Mutating a minibinder against phosphoadenosine phosphosulfate reductase

A tryptophan, with its broad two-ring side chain, was the most distinctive residue of this site on phosphoadenosine phosphosulfate reductase from Planctomycetota. The binder set against it was a helical minibinder of 94 residues. None of the designs was made or assayed, and all structures and binding effects are computed predictions.

Target sequence: MNIEEKLDLEEINRSLAKKESKKRIIWAYETFKEGLFLTTSGGKTSAVLPNLTRDALGFCPPIIFVDTGYFNDCTHNMLKYLKNEGYDIRIYKSSISKKEIEEKYPNWSDPDSNYFNKVVSIIKHGPLNRGFKELKVKAWLGGIMSYETEERKNANFVQYNKGICQVLPILDWDHCKINEYLILNKLPINQNHFDITKGPDQKRECNIWKECGIFRNV

Starting binder: ERPLTRSEIDRAARALPRRVRNNSRRFRRFFNFIDRFIDSAFSRGKKLTRDLFQYLIQYALNKNGLDDDDDDDDDDDDLADFILRFTRSYFRRR

Predicted structure:
């Protein structure tokens, strides 16, 4: 199937913009079936999309997580929560270790490092692409919201990149909607998420929650 | 368990000591957040049990930075702990 045989993305995006998030998820599953996956970063609100998907479909497709080797315990605790909830977490890692990365690319995460893009390709993009190929991914659901960055303000609900469809069902949720969903469903928050692969100006402040994002009793 | 009524929540809010209710601007935002959330939820027919209400309090304190030990204002941390204990205790006997 080539891009010209695909759905009219402009019309699809216009239609999905008028629908609730669950309908966008249902559309994605009806279109891609077993080729539909989720991705997660284990970030602050990562509990939302899997729960919303399970509510919309009656089940949640497998969730892909790329373990860069640089996530903290709070992020791994979010993944543990998701596993305990019964989600199918598929973990992909770099073929070379954190120790080997730091030996070969010293100080790679420094703002002025020439190694940054190379290392991000090795620890994040490579494993992700390997996972997409291995699992025969046709589309993935992501939990990106437009208010999170300037770049995301221009994102579409549905976008193709190299033959794989990105679907962003909660792109138009605001702070109020995310808070309501989290509270009414008693979903945990990862308040201490840090992603070394993000740009230096990204706000990744660690707000230590006394019970580690309310996961202690889970 | 059984849902809390708006009257029960309002009564609990009035039972807070005056120095807690009228504290800093950040606690004013916390109380406004709670009030708006409850108004919105009840107008849509949602139910708030004691457990869910306690979660809402924890969430709102965290969201407004009132439970952050790194805060330069030591009084905020003490007041946040008091609010959590108060709401938990208040509804235990009700």
């Amino acid at each position: 199937m080539n891009i010209e045989e695909k759905l009219d993305l402009e019309e699809i995006n216009r239609s999905l913009a008028k629908k609730e998030s669950k309908k966008r998820i249902i559309w994605a599953y009806e279109t891609f079936k077993e080729g539909l996956f989720l991705t997660t970063s284990g970030g602050k609100t990562s509990a939302v999309l899997p729960n919303l998907t399970r509510d919309a479909l009656g089940f949640c497709p497998p969730i892909i997580f790329v373990d860069t080797g640089y996530f903290n315990d709070c992020t791994h605790n979010m993944l543990k929560y998701l596993k305990n909830e019964g989600y199918d977490i598929r973990i992909y890692k770099s073929s070379i270790s954190k120790k080997e990365i730091e030996e070969k690319y010293p100080n790679w995460s420094d703002p002025d490092s020439n190694y940054f893009n190379k290392v991000v390709s090795i620890i994040k993009h490579g494993p992700l692409n390997r996972g997409f190929k291995e699992l025969k991914v046709k589309a993935w659901l992501g939990g990106i919201m437009s208010y999170e960055t300037e770049e995301r303000k221009n994102a579409n609900f549905v976008q193709y990149n190299k033959g794989i469809c990105q679907v962003l069902p909660i792109l138009d949720w605001d702070h109020c909607k995310i808070n309501e969903y989290l509270i009414l469903n008693k979903l945990p928050i990862n308040q201490n998420h840090f992603d070394i692969t993000k740009g230096p100006d990204q706000k990744r402040e660690c707000n230590i929650w006394k019970e580690c994002g309310i996961f202690r009793n889970v | 368990e059984r849902p809390l009524t708006r009257s029960e929540i309002d009564r609990a809010a009035r039972a807070l000591p005056r120095r807690v209710r009228n504290n800093s601007r950040r606690f004013r935002r916390f109380f406004n957040f709670i009030d708006r959330f409850i108004d919105s939820a009840f107008s849509r027919g949602k139910k708030l049990t004691r457990d869910l209400f306690q979660y809402l309090i924890q969430y709102a304190l965290n969201k407004n930075g009132l439970d952050d030990d790194d805060d330069d204002d030591d009084d905020d941390d003490d007041l946040a702990d008091f609010i959590l204990r108060f709401t938990r205790s208040y509804f235990r006997r009700r």

The tryptophan was target W209. The site also included a target helix bearing polar N179 and E180 and hydrophobic L182, I183 and L184, followed by a loop running through K186, I189 and Q191. In the starting model, F33 and F37 from the binder's second helix and Y55, L56 and Y59 from its third surrounded target I183. Each step mutated the best design so far, called the baseline.

The first step made N62W, which was predicted to be detrimental to binding. In the binder's third helix, N62 had rested against target W209. With tryptophan there, the binder could not be placed with confidence. Two aromatic rings can stack favorably, but they need room and a suitable angle, which this position may not have offered. The starting design remained the baseline.

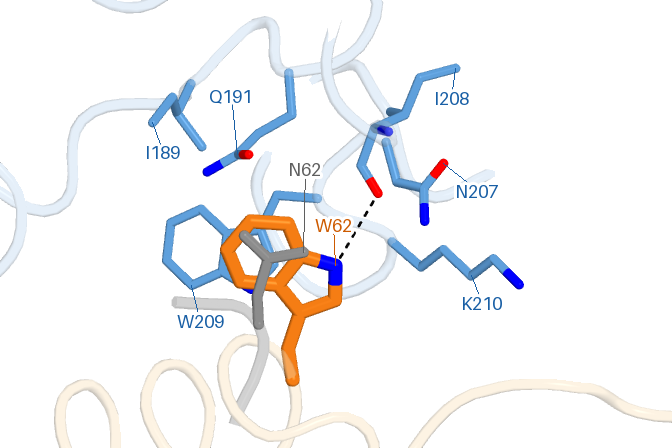
N62W is shown near target I189, Q191 and W209, with the old side chain gray, the new one orange and target residues blue. These views use one predicted model apiece and draw its polar contacts as dashes; the description keeps to bonds found in a majority of the models.

The next variant, R44S, was predicted to associate with the target about as readily as the baseline. R44, in the binder's second helix, had formed a salt bridge with target E180, whereas the short serine held no steady contact. Exposed charge pairs often contribute little because water competes for both partners, which may explain the tolerance. Arginine stayed.

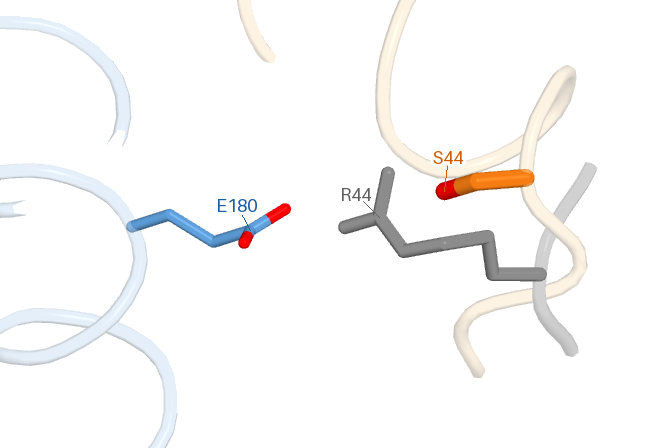
R44S is shown with target E180.

Following N62Q, the target was expected to be bound better than by the baseline. The binder shifted its pose, and its residue 62 left target W209 to lie against Q191 and hydrogen-bond with it. Glutamine carries the same amide as asparagine on a chain one carbon longer, so it plausibly gained reach without the bulk of tryptophan. This variant became the baseline.

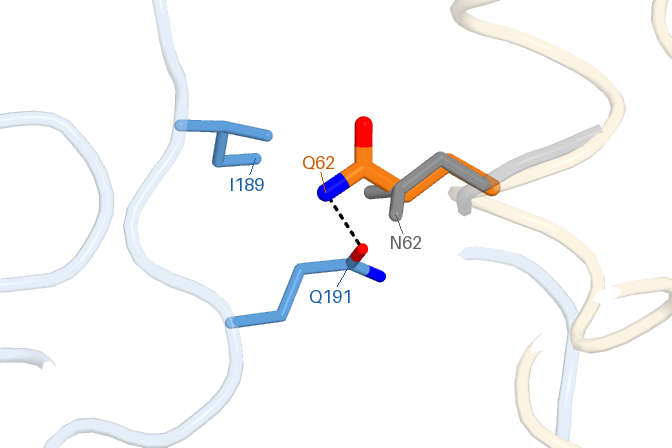
N62Q is shown with target I189 and Q191, the old binder laid onto the new pose.

For predicted binding, L56I was severely detrimental. L56, in the binder's third helix, had pressed against target I183, and the variant had no reliable pose. Isoleucine matches leucine in size but branches closer to the backbone, which may have spoiled a close fit or strained the helix. The mutation was dropped.

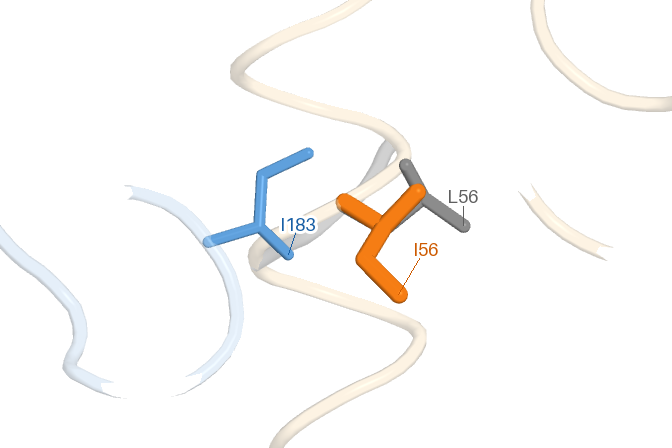
L56I is shown with target I183, the variant laid onto the earlier pose.

A variant combining N32L and K63L was computed to associate about as readily as the baseline. In the binder's second helix, N32 had lacked a steady partner, while L32 reached target V218. In the third, K63 had leaned on target W209, while L63 hydrogen-bonded through its backbone to target Q191. The pose also shifted, so gains and losses may have cancelled. The pair was not adopted.

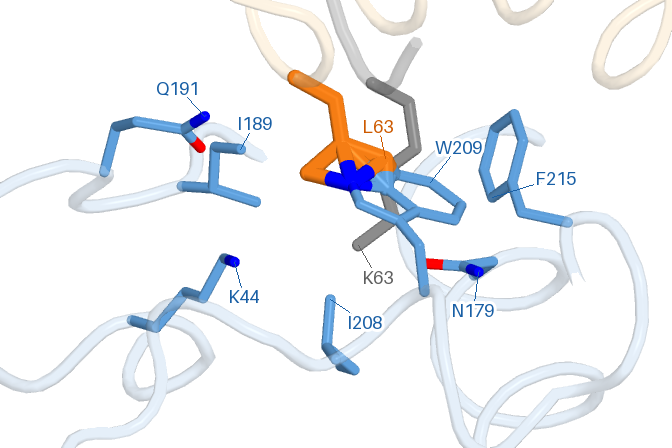
K63L is shown among target residues including Q191, I208 and W209.

With L48F and L56I together, the target was predicted to be bound far worse. Binder L48, in a loop, had only grazed target L184, and L56 had sat against target I183. No dependable pose emerged for the variant. Because L56I alone had caused a large loss, this step said little about phenylalanine at 48. Both mutations were discarded.

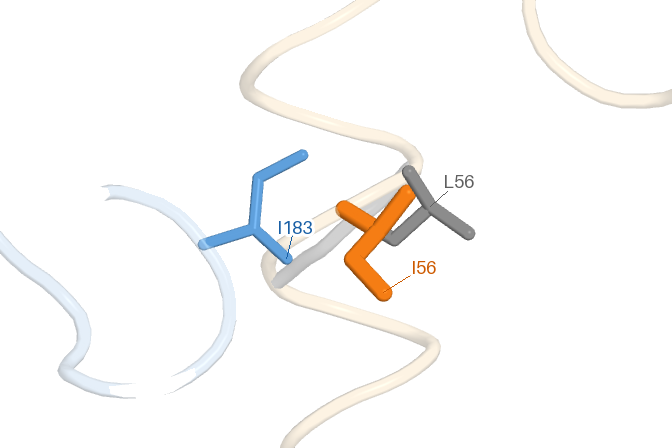
L56I in the double mutant is shown with target I183, laid onto the earlier pose.

On its own, K63L was beneficial to modelled binding. The binder's lysine had contacted target W209, and leucine nestled against both I208 and W209. An uncharged, branched side chain probably suited this hydrophobic pair better than one ending in a charge. The earlier neutral pairing had used the same baseline, suggesting that N32L had offset the benefit. K63L joined N62Q in the baseline.

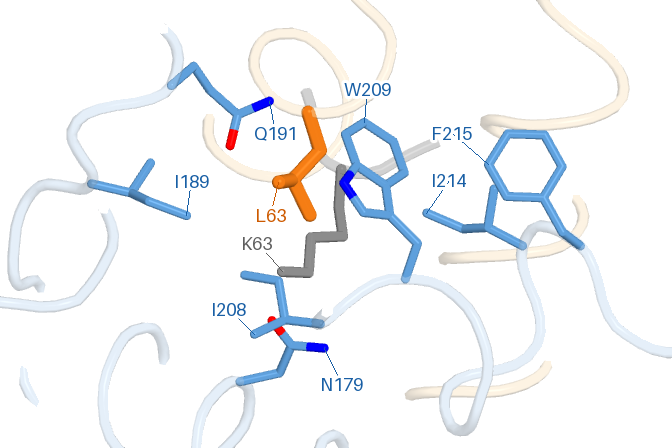
K63L is shown with target I208, W209, F215 and their neighbors.

The Y59Q variant was predicted to associate far less readily than the baseline. Y59, in the binder's third helix, had hydrogen-bonded to target N179 while fitting against N179, L182, I183 and I189. With glutamine, the binder's placement became uncertain. An amide can form hydrogen bonds, but it presumably could not replace the ring's broad nonpolar surface. Tyrosine was retained.

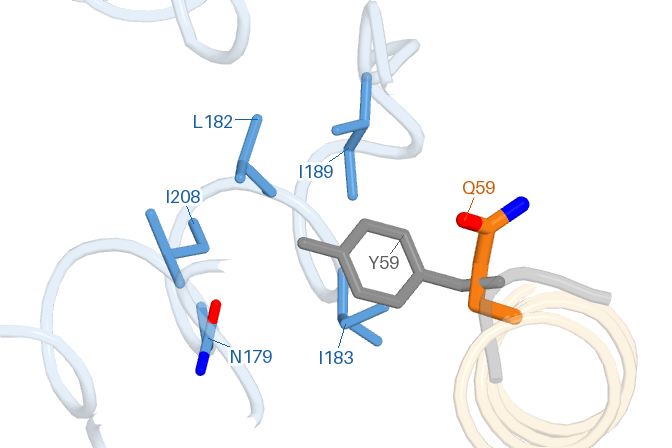
Y59Q is shown with target N179, L182, I183, I189 and I208.

After L63F, the target was expected to be bound about as well as before. Binder L63 had touched target I208 and W209. Phenylalanine kept W209, exchanged I208 for I189 and made a backbone hydrogen bond to target Q191. The position seemed to accept either hydrophobic shape, with no advantage from the larger one, so leucine remained.

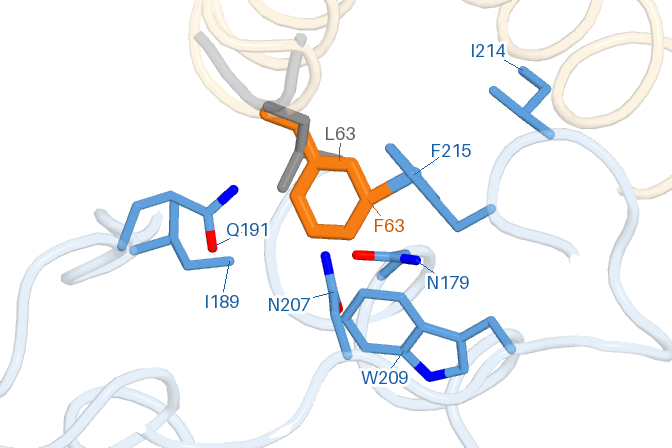
L63F is shown among target residues including I189, Q191 and W209.

As far as predicted binding went, D35E with S40R was neutral. Both lay in the binder's second helix. Position 35 had no lasting target contact with either acid, while arginine at 40 reached target C176, where serine had made no steady contact. That addition brought no evident benefit to the pair, and the baseline was unchanged.

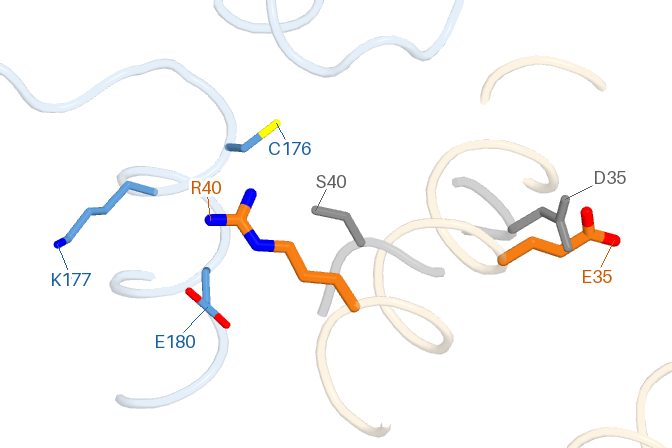
S40R and D35E are shown with target C176, K177 and E180.

The variant carrying R29D and L52V was modelled as associating more readily than the baseline. In the binder's second helix, residue 29 switched from target F215 to W209. In the third, the smaller valine at 52 kept target L184 but gave up K186. Binder Q62 also lost a hydrogen bond to the backbone of target I189. These contacts did not clearly explain the gain, and neither mutation could be credited alone. Both were carried forward.

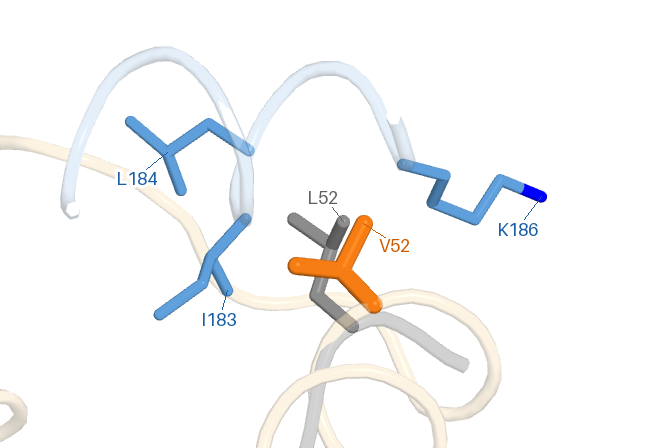
L52V is shown with target I183, L184 and K186.

Following Y59E, the target was predicted to be bound far worse than by the baseline. The binder's tyrosine had linked target N179 with the hydrophobic L182, I183 and I189, and without it there was again no trustworthy pose. Burying a charge there would be costly, but neutral glutamine had also fared badly, so loss of the ring was the likelier shared cause. Y59 stayed.

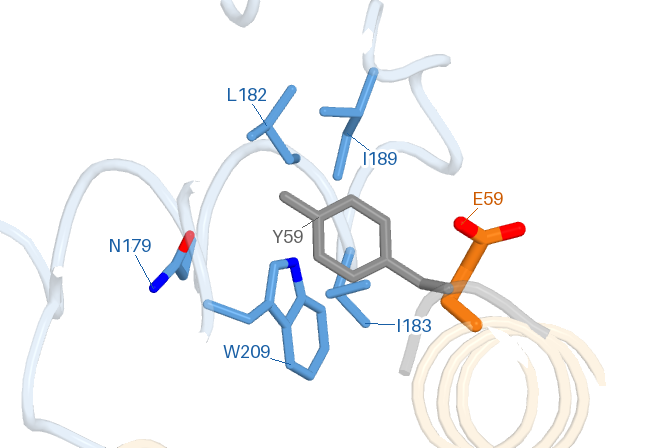
Y59E is shown with target N179, L182, I183, I189 and W209.

The next step, L79Q, was beneficial to computed binding. Position 79 lay in the binder's fourth helix, and neither leucine nor glutamine held a steady contact with the target. The contacts therefore offered no explanation, although an indirect effect on the arrangement of the binder's helices was possible. L79Q entered the baseline.

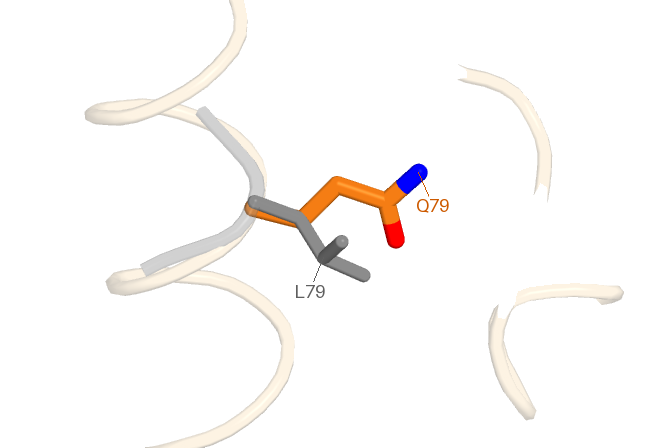
L79Q is shown with no target residue close enough to be drawn.

The A41V variant was expected to associate less readily than the baseline. A41, in the binder's second helix, had just brushed target E180, and valine made no steady contact. Meanwhile, binder K46 lost its contact with target L184 and formed a salt bridge with E180. The bulkier valine, less suited to helices, may have disturbed local packing by more than the charge pair repaid. Alanine was kept.

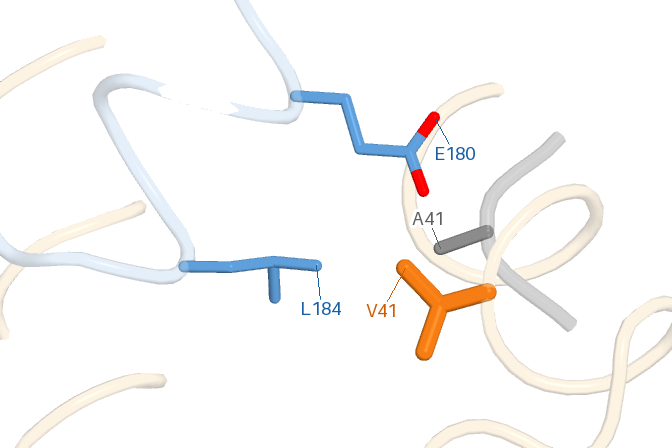
A41V is shown with target E180 and L184.

With D29N and N64F, the target was predicted to be bound worse. Binder D29 had no steady contact in this baseline, and asparagine there met target F215. In the binder's third helix, N64 had only skimmed target W209, whereas phenylalanine lay against W209 and F215. These added contacts did not account for the decline, and the two mutations' effects could not be separated. Neither was kept.

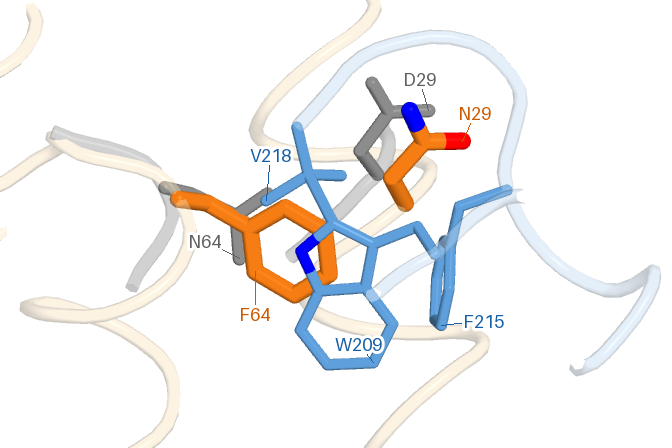
N64F and D29N are shown with target W209, F215 and V218.

The best design overall was the baseline reached with L79Q. It carried R29D, L52V, N62Q, K63L and L79Q, had a confidently modelled interface, and was predicted to bind far better than the starting binder.

Final binder: ERPLTRSEIDRAARALPRRVRNNSRRFRDFFNFIDRFIDSAFSRGKKLTRDVFQYLIQYALQLNGLDDDDDDDDDDDDQADFILRFTRSYFRRR

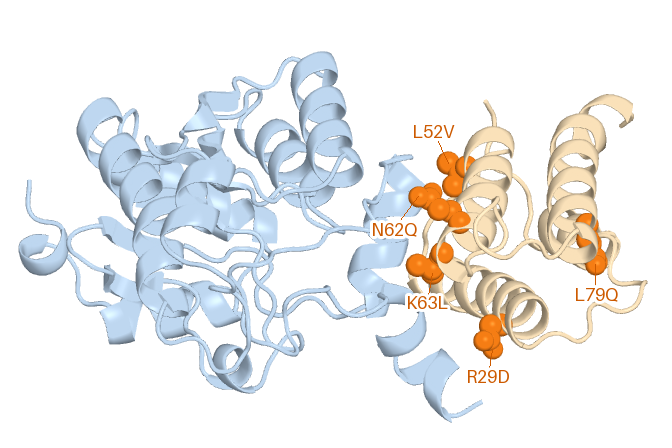
The final complex is shown with the target pale blue, the binder pale orange and the side chains that differ from the start as orange spheres.

The predictions favored a binder that enclosed target I183 in hydrophobic side chains, here F33, F37, V52, Y55, L56 and Y59. Tyrosine at 59 supplied both a ring and a hydrogen bond to target N179, and leucine at 56 was strongly preferred over its isomer. Binder Y55 also hydrogen-bonded to the backbone of target L187, although its importance, like that of F33 and F37, was inferred from contacts alone.

Around that core, the predictions favored leucine or phenylalanine at binder position 63, against target W209, and small alanine at 41. Glutamine was preferred at 62, though it was not among the final steady contacts. D29 and V52 were supported only as a pair, Q79 helped without a steady contact, and the salt bridge from R44 to target E180 appeared dispensable. The changes to avoid, by these predictions, were above all glutamine or glutamate at 59 and isoleucine at 56, followed by tryptophan at 62, valine at 41 and the combination of D29N with N64F.